# A minibinder against the UPF0225 protein HNO83_13795

The target was the UPF0225 protein HNO83_13795 from Actinomycetes, or possibly one domain of it. Its binding site consisted mainly of loops, bordered by a short helical stretch.

Target sequence: MTSRCPCLSGETYDACCGPLHRGEPAPTAERLMRSRFSAFALGDAGYLLRSWHPSTRPSALELDPGLTWYRLDIEHAERGGPFDRDGVVAFTAYYKGSERGSVHEVSRFVREGRDWFYLDALTAP

Starting binder, 67 residues: QDEFEREMEELRERFAERFQRQVRLLRAKYGSSSVEAHREIQRLYEASLEEFEREVEALERRYAQQQ

In silico complex, binder last:
């Protein structure tokens, strides 16, 4: 598989997010964030739910098939390295549908064992 | 327990520096963006984390016994 990874890391899907989608643990919070963006772009709600921490995971997740997620900018990261227990990643994700738009979020992540999980947004409504 | 926190931070820094250095070597060996490099980096991560957690556990035991 030589398709470029949707997260725009510059790597192929099979060398970047694909293995994580297939069950390998992400080594950092940023790698998990990229894998989640790729899952949004591919419409993989199952992966989004699996990578969500059980304490904050929604009971169901509906993705909008009319949106094309086409760009992810990682703006800042605090902690979230291989040996940290938590981390914060700030990003802007871009989409298009009937109109173009973007989502900015500062997301918290936690690691349990070798698995990183998305926890929630620091600026959640 | 300022000493414990300091030793924990030093431990994290040592492991992070070593990991980053070893990742750079693997990418030079296999070329950037290769599936082989990814596989080796994943193996390195899992082994390094296992070792790190053993060191954390040992450090925790030392400070608990000083109570």

On the target, Asp14, Ala15, Pro19 and Glu24 formed one end of the site, Pro25, Pro27 and Pro82 the middle, and Phe83, Arg111 and Arg114 the remainder. The binder laid its second helix along this surface, while its first helix reached Pro82 and Phe83. Every structure and outcome here is a prediction, with no binding experiment behind it. Each design was made from the best design so far, and substitutions were kept only where stated.

## Histidine 38 to glutamate, glutamine 42 to asparagine

Histidine 38 to glutamate with glutamine 42 to asparagine was predicted to be strongly destabilizing for binding. In the second helix, His38 had rested on target Pro19 and hydrogen-bonded to target Glu24, while Gln42 bonded to the target's Pro25 backbone. The new design could not be placed reliably. Glutamate may have repelled Glu24, and asparagine may have been too short.

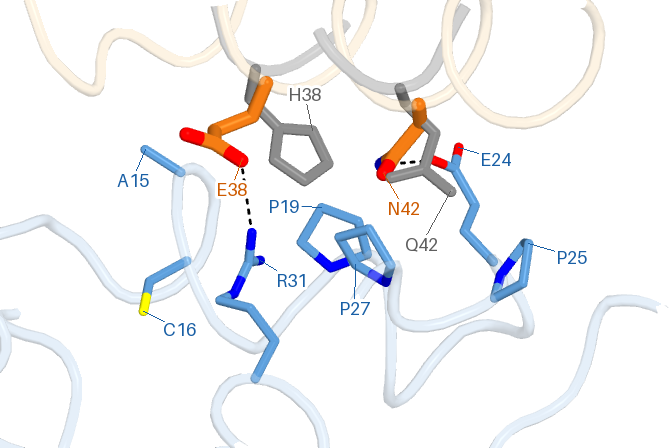
Histidine 38 to glutamate and glutamine 42 to asparagine, with old side chains gray, new ones orange, and target residues including Pro19, Glu24 and Pro25 blue. These views use one predicted model apiece and draw its polar contacts as dashes; the text goes by what most predictions agree on, which may be fewer bonds.

## Tyrosine 45 to tryptophan, phenylalanine 52 to isoleucine

When tyrosine 45 to tryptophan and phenylalanine 52 to isoleucine were tried, modelled binding dropped. Midway along the second helix, Tyr45 had lain against target Pro27 and Pro82. Tryptophan spread further and hydrogen-bonded to the Pro82 backbone, but binder Gln42 stopped packing against target Glu24. Ile52 still met target Phe83, though perhaps less snugly than a ring.

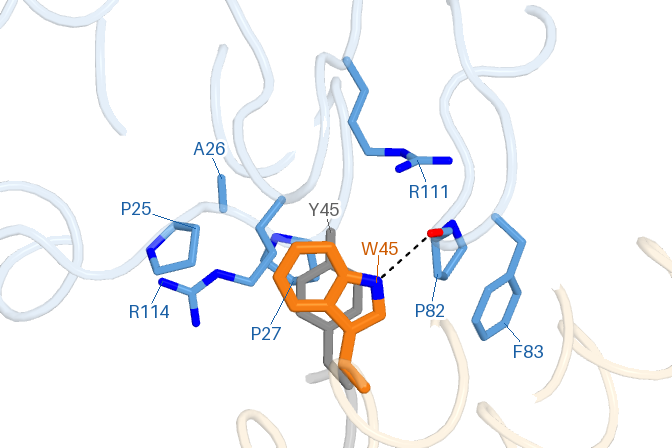
Tyrosine 45 to tryptophan, with target Pro27, Pro82 and Phe83.

## Phenylalanine 19 to methionine, phenylalanine 52 to valine

Changing phenylalanine 19 to methionine and phenylalanine 52 to valine severely hurt predicted binding. These rings, one from each helix, had converged on target Phe83, with Phe19 also touching target Pro82. No dependable complex emerged without them, suggesting that Phe83 needed a fuller enclosure.

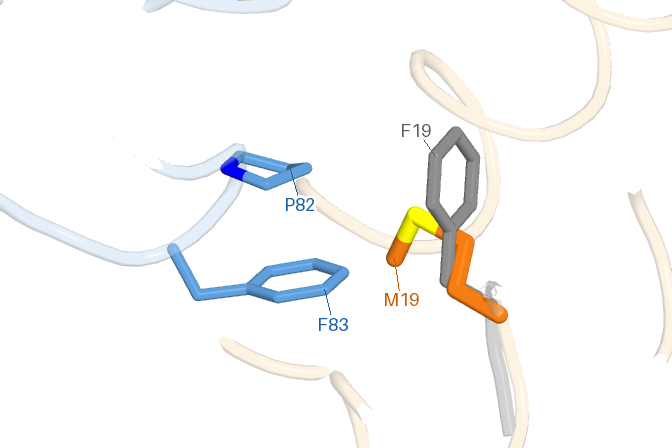
Phenylalanine 19 to methionine, overlaid on the earlier design's pose beside target Pro82 and Phe83.

## Phenylalanines 15 and 52 to tyrosine

Judged against the best design so far, converting phenylalanines 15 and 52 to tyrosine conferred essentially no change in predicted binding. Both rings stayed against target Phe83, and binder Arg12 joined them. The added hydroxyls were apparently tolerated.

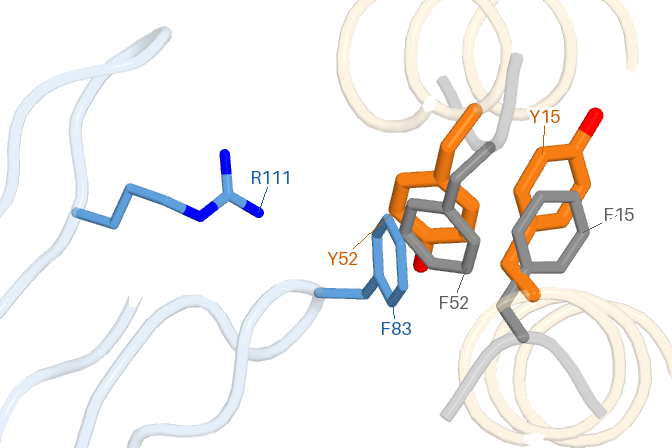
Phenylalanines 15 and 52 to tyrosine, with target Phe83 and Arg111.

## Alanine 16 to threonine, tyrosine 45 to phenylalanine

For alanine 16 to threonine with tyrosine 45 to phenylalanine, the computed verdict was stabilizing for binding. Position 16, in the first helix, only grazed target Phe83 before and after. Phe45 kept target Pro27 and Pro82 and added Pro25 and Ala26. Losing the hydroxyl plausibly let the ring settle onto this nonpolar patch, although neither substitution was tested alone. Both were carried forward.

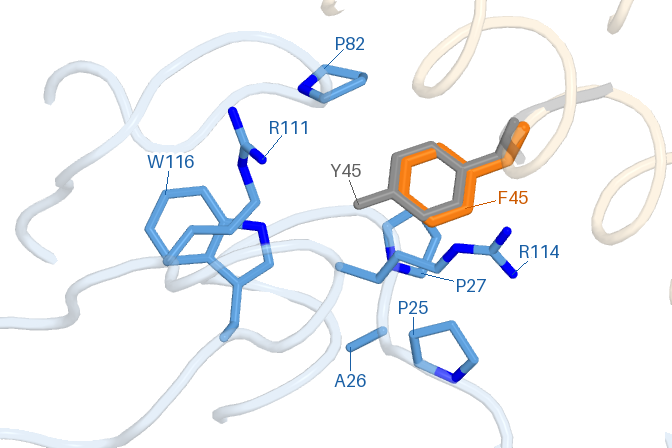
Tyrosine 45 to phenylalanine, with target Pro25, Ala26, Pro27 and Pro82.

## Glutamate 3 to proline, phenylalanine 19 to tyrosine

With glutamate 3 to proline and phenylalanine 19 to tyrosine, binding rose according to the model. The contacts did not explain why: position 3 made no lasting contact, and Tyr19 met target Pro82 and Phe83 just as phenylalanine had. Both substitutions were kept.

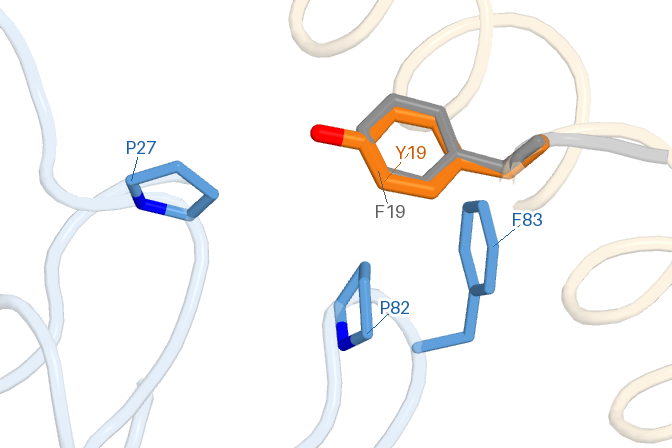
Phenylalanine 19 to tyrosine, with target Pro27, Pro82 and Phe83.

## Phenylalanine 15 to tyrosine, glutamate 46 to proline

The change of phenylalanine 15 to tyrosine and glutamate 46 to proline greatly hurt modelled binding. Tyr15 remained on target Phe83. Pro46 touched target Arg114 without the former salt bridge, and binder His38 and Gln42 lost their hydrogen bonds to target Glu24 and Pro25. Proline lacks the backbone NH that a helix relies on, so it probably distorted the second helix.

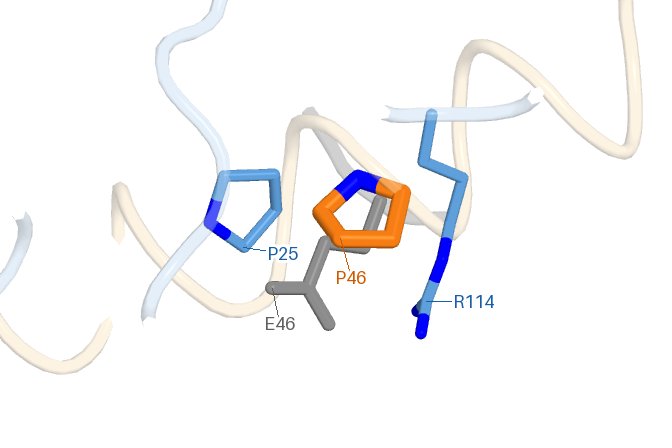
Glutamate 46 to proline, with target Pro25 and Arg114.

## Phenylalanine 45 to valine, glutamate 53 to glutamine

Relative to the best design so far, phenylalanine 45 to valine with glutamate 53 to glutamine diminished predicted binding. Valine no longer reached target Pro25 and Ala26, Gln53 gave up salt bridges to target Arg85 and Arg111, and the binder sat differently. A small, branched side chain was probably a poor replacement for the ring.

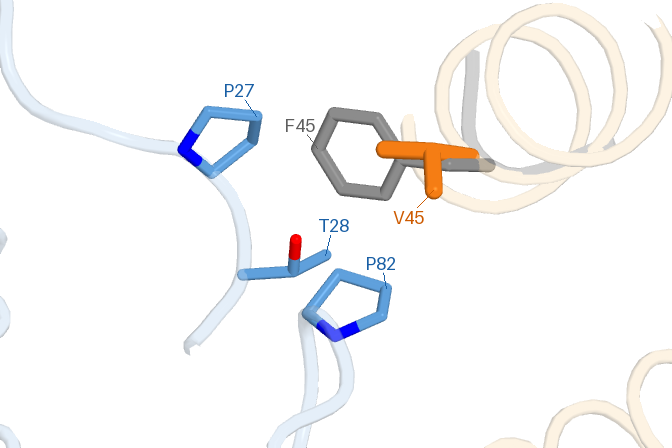
Phenylalanine 45 to valine near target Pro27 and Pro82, with the old binder overlaid on the new pose.

## Phenylalanine 45 to histidine, glutamate 50 to aspartate

Phenylalanine 45 to histidine with glutamate 50 to aspartate was computed to be destabilizing for binding. His45 hydrogen-bonded to the target's Pro82 backbone but lost Pro25 and Ala26, while Asp50 preserved a salt bridge to target Arg114. The new hydrogen bond seemingly did not repay the lost nonpolar contact.

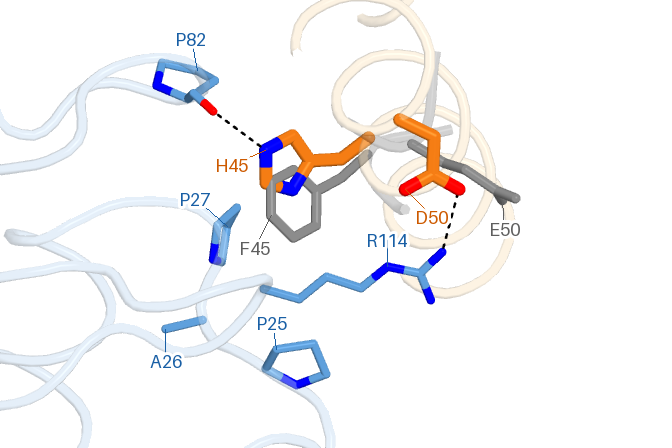
Phenylalanine 45 to histidine and glutamate 50 to aspartate, with target Pro27, Pro82 and Arg114.

## Phenylalanine 15 to tryptophan, phenylalanine 52 to glutamine

When phenylalanine 15 to tryptophan and phenylalanine 52 to glutamine were tried, modelled binding fell sharply. Both positions still touched target Phe83, but binder Arg12 left that ring and binder Phe45 left target Ala26. Extra bulk at one position and a polar amide at the other may have spoiled the fit.

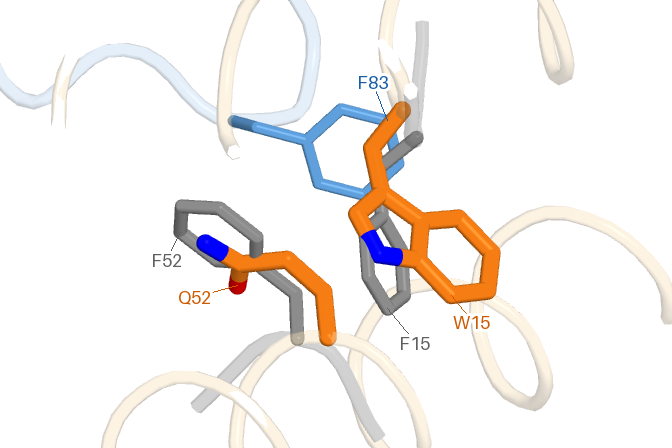
Phenylalanine 15 to tryptophan and phenylalanine 52 to glutamine, with target Phe83.

## Arginine 27 to lysine, serine 48 to leucine

Changing arginine 27 to lysine and serine 48 to leucine hurt predicted binding. In the first helix, position 27 lost a glancing contact with target Glu11. Leu48 met target Phe83 as serine had. It may have crowded that ring, but the contacts offered no clear explanation.

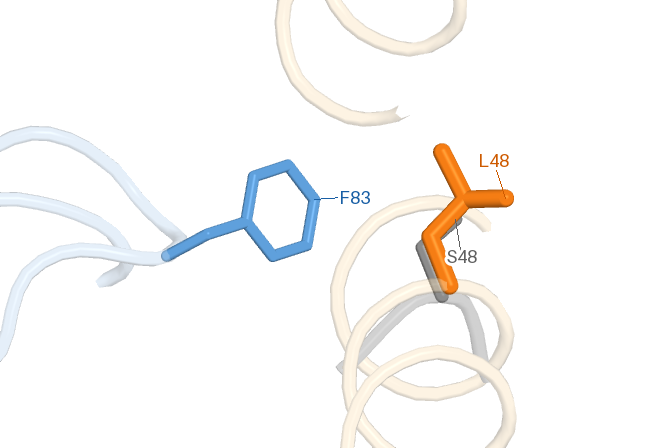
Serine 48 to leucine, with target Phe83.

## Serine 34 to isoleucine, glutamate 50 to tryptophan

Against the best design so far, serine 34 to isoleucine with glutamate 50 to tryptophan conferred much weaker predicted binding. Ser34, in the loop between the helices, had brushed target Ala15, and Glu50 had paired with target Arg114. Neither replacement held any contact, and binder Arg12 left target Phe83. The lost salt bridge or a disturbed loop could have been responsible.

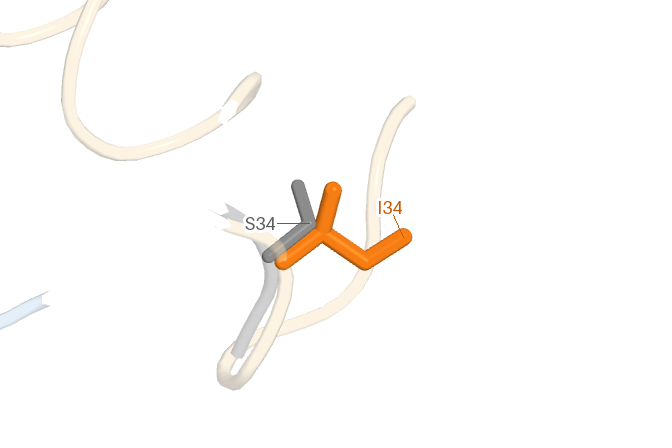
Serine 34 to isoleucine, with no target residue near enough to draw.

## Histidine 38 to methionine, glutamine 42 to serine

For histidine 38 to methionine with glutamine 42 to serine, the computed verdict was destabilizing for binding. Methionine only skimmed the surface, forfeiting histidine's hydrogen bonds to target Glu24 and the Ala15 backbone. Ser42 bonded to Glu24 instead of the target's Pro25 backbone, and binder Glu46 came close to the like-charged Glu24. The original polar pair appeared better matched.

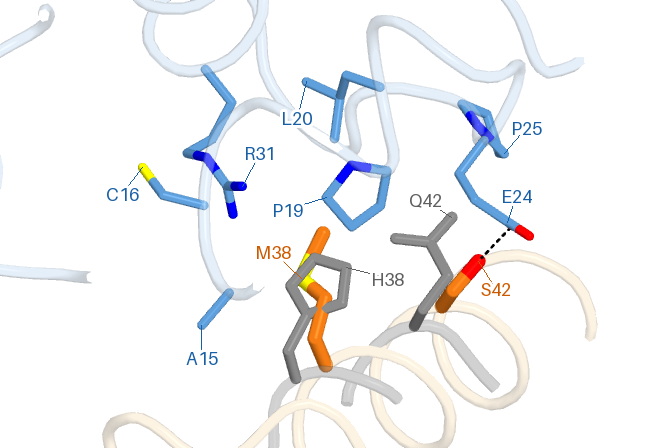
Histidine 38 to methionine and glutamine 42 to serine, with target Ala15, Pro19, Glu24 and Pro25.

## Phenylalanine 45 to leucine, glutamate 46 to asparagine

With phenylalanine 45 to leucine and glutamate 46 to asparagine, binding dropped steeply in the model. Leu45 lost target Pro25 and Ala26, and Asn46 exchanged the salt bridge to target Arg114 for a hydrogen bond. Binder Gln42 and Glu53 also lost their bonds to target Pro25 and Arg111, respectively, suggesting a loosening along the helix.

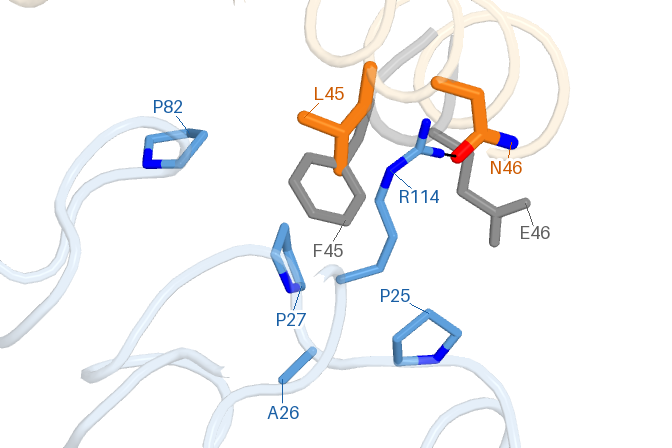
Phenylalanine 45 to leucine and glutamate 46 to asparagine, with target Pro25, Pro27, Pro82 and Arg114.

## Glutamate 46 to leucine, glutamate 53 to serine

Changing glutamate 46 to leucine and glutamate 53 to serine helped predicted binding. Leu46 lay against target Arg114 and Ser53 made no lasting contact, so these positions surrendered salt bridges to target Arg85, Arg111 and Arg114. Binder positions 45 and 46 also left target Pro25. Leucine favors helices and can cover the hydrocarbon portion of arginine, which may have outweighed the losses, but its effect was not isolated. Both substitutions were carried forward.

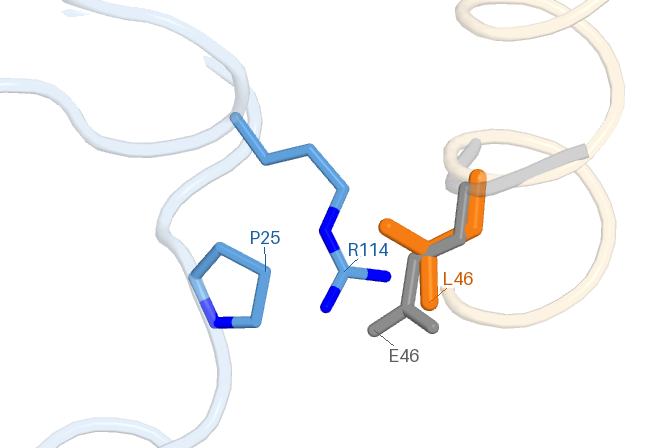
Glutamate 46 to leucine, with target Pro25 and Arg114.

## Histidine 38 to isoleucine, phenylalanine 45 to leucine

Compared with the best design so far, histidine 38 to isoleucine with phenylalanine 45 to leucine greatly diminished predicted binding. Ile38 retained target Ala15 but lost Pro19 and the Glu24 hydrogen bond, while Leu45 retained only target Pro27. Binder Val35 left target Asp14 and Ala15, and binder Gln42 lost its hydrogen bond, as though that end of the helix had lifted.

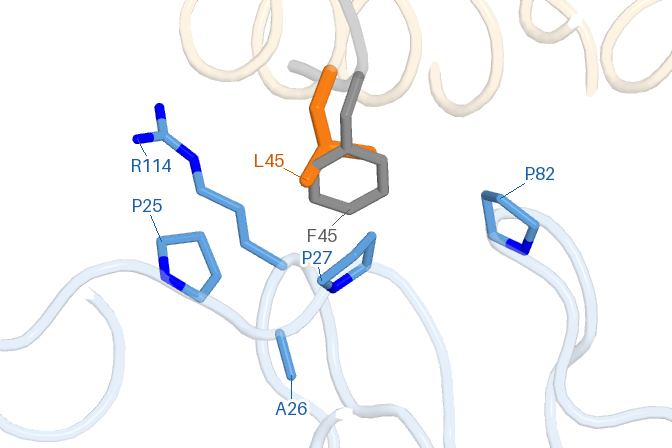
Phenylalanine 45 to leucine, with target Ala26, Pro27 and Pro82.

## Arginine 12 to phenylalanine, phenylalanine 52 to proline

Arginine 12 to phenylalanine with phenylalanine 52 to proline was predicted to be highly destabilizing for binding. Both original residues had flanked target Phe83, and the new design found no trustworthy placement. Proline was the likelier cause, since it removed a ring and could have broken the helix.

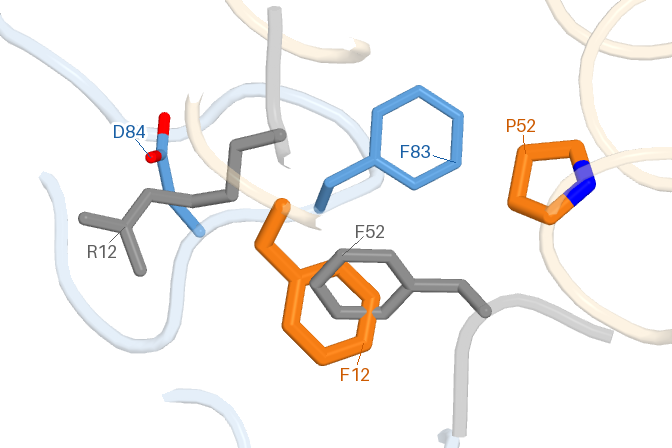
Arginine 12 to phenylalanine and phenylalanine 52 to proline, with target Phe83 and Asp84.

## Glutamine 42 to alanine, glutamate 55 to glutamine

When glutamine 42 to alanine and glutamate 55 to glutamine were tried, modelled binding declined. Ala42 scarcely reached target Glu24 and could not hydrogen-bond to the target's Pro25 backbone. Position 55 had no persistent contact in either form, so shortening Gln42 was the more plausible cause.

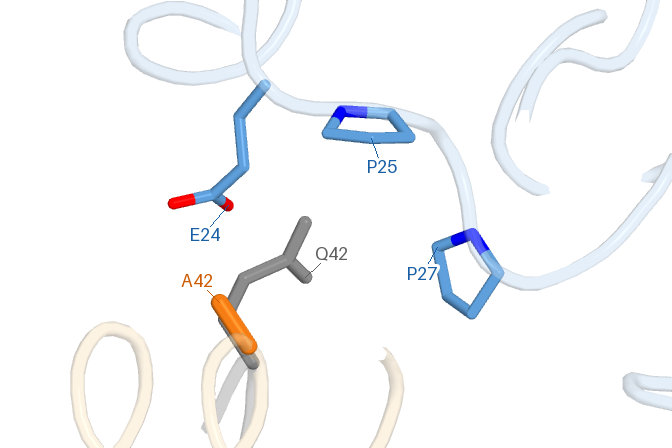
Glutamine 42 to alanine, with target Glu24, Pro25 and Pro27.

## The resulting design

The best design overall combined glutamate 3 to proline, alanine 16 to threonine, phenylalanine 19 to tyrosine, tyrosine 45 to phenylalanine, glutamate 46 to leucine and glutamate 53 to serine. It was predicted to bind far better than the starting binder, and its interface was modelled with confidence.

Final sequence: QDPFEREMEELRERFTERYQRQVRLLRAKYGSSSVEAHREIQRLFLASLEEFSREVEALERRYAQQQ

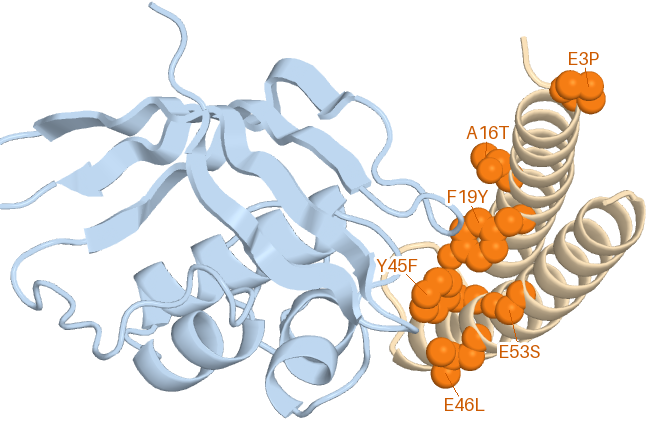
The whole final complex, with the target pale blue, the binder pale orange, and side chains that differ from the start as orange spheres.

## What the target asked of a binder

The predictions favored an aromatic enclosure for target Phe83, built from phenylalanine or tyrosine at binder positions 15, 19 and 52, with Arg12 and the small Ser48 alongside. Against target Ala26, Pro27 and Pro82, they favored phenylalanine at binder position 45. At target Glu24 and the Pro25 backbone, they favored the hydrogen-bonding binder pair His38 and Gln42, with binder Val35 resting nearby. Binder Leu46 and Leu49 covered target Arg114, and salt bridges from positions 46 and 53 appeared dispensable.

The predictions disfavored proline within the second helix, nonaromatic residues at 19, 45 or 52, tryptophan at 15, 45 or 50, and every replacement tried at 38 and 42. Because substitutions came in pairs, these preferences remain inferences about individual positions.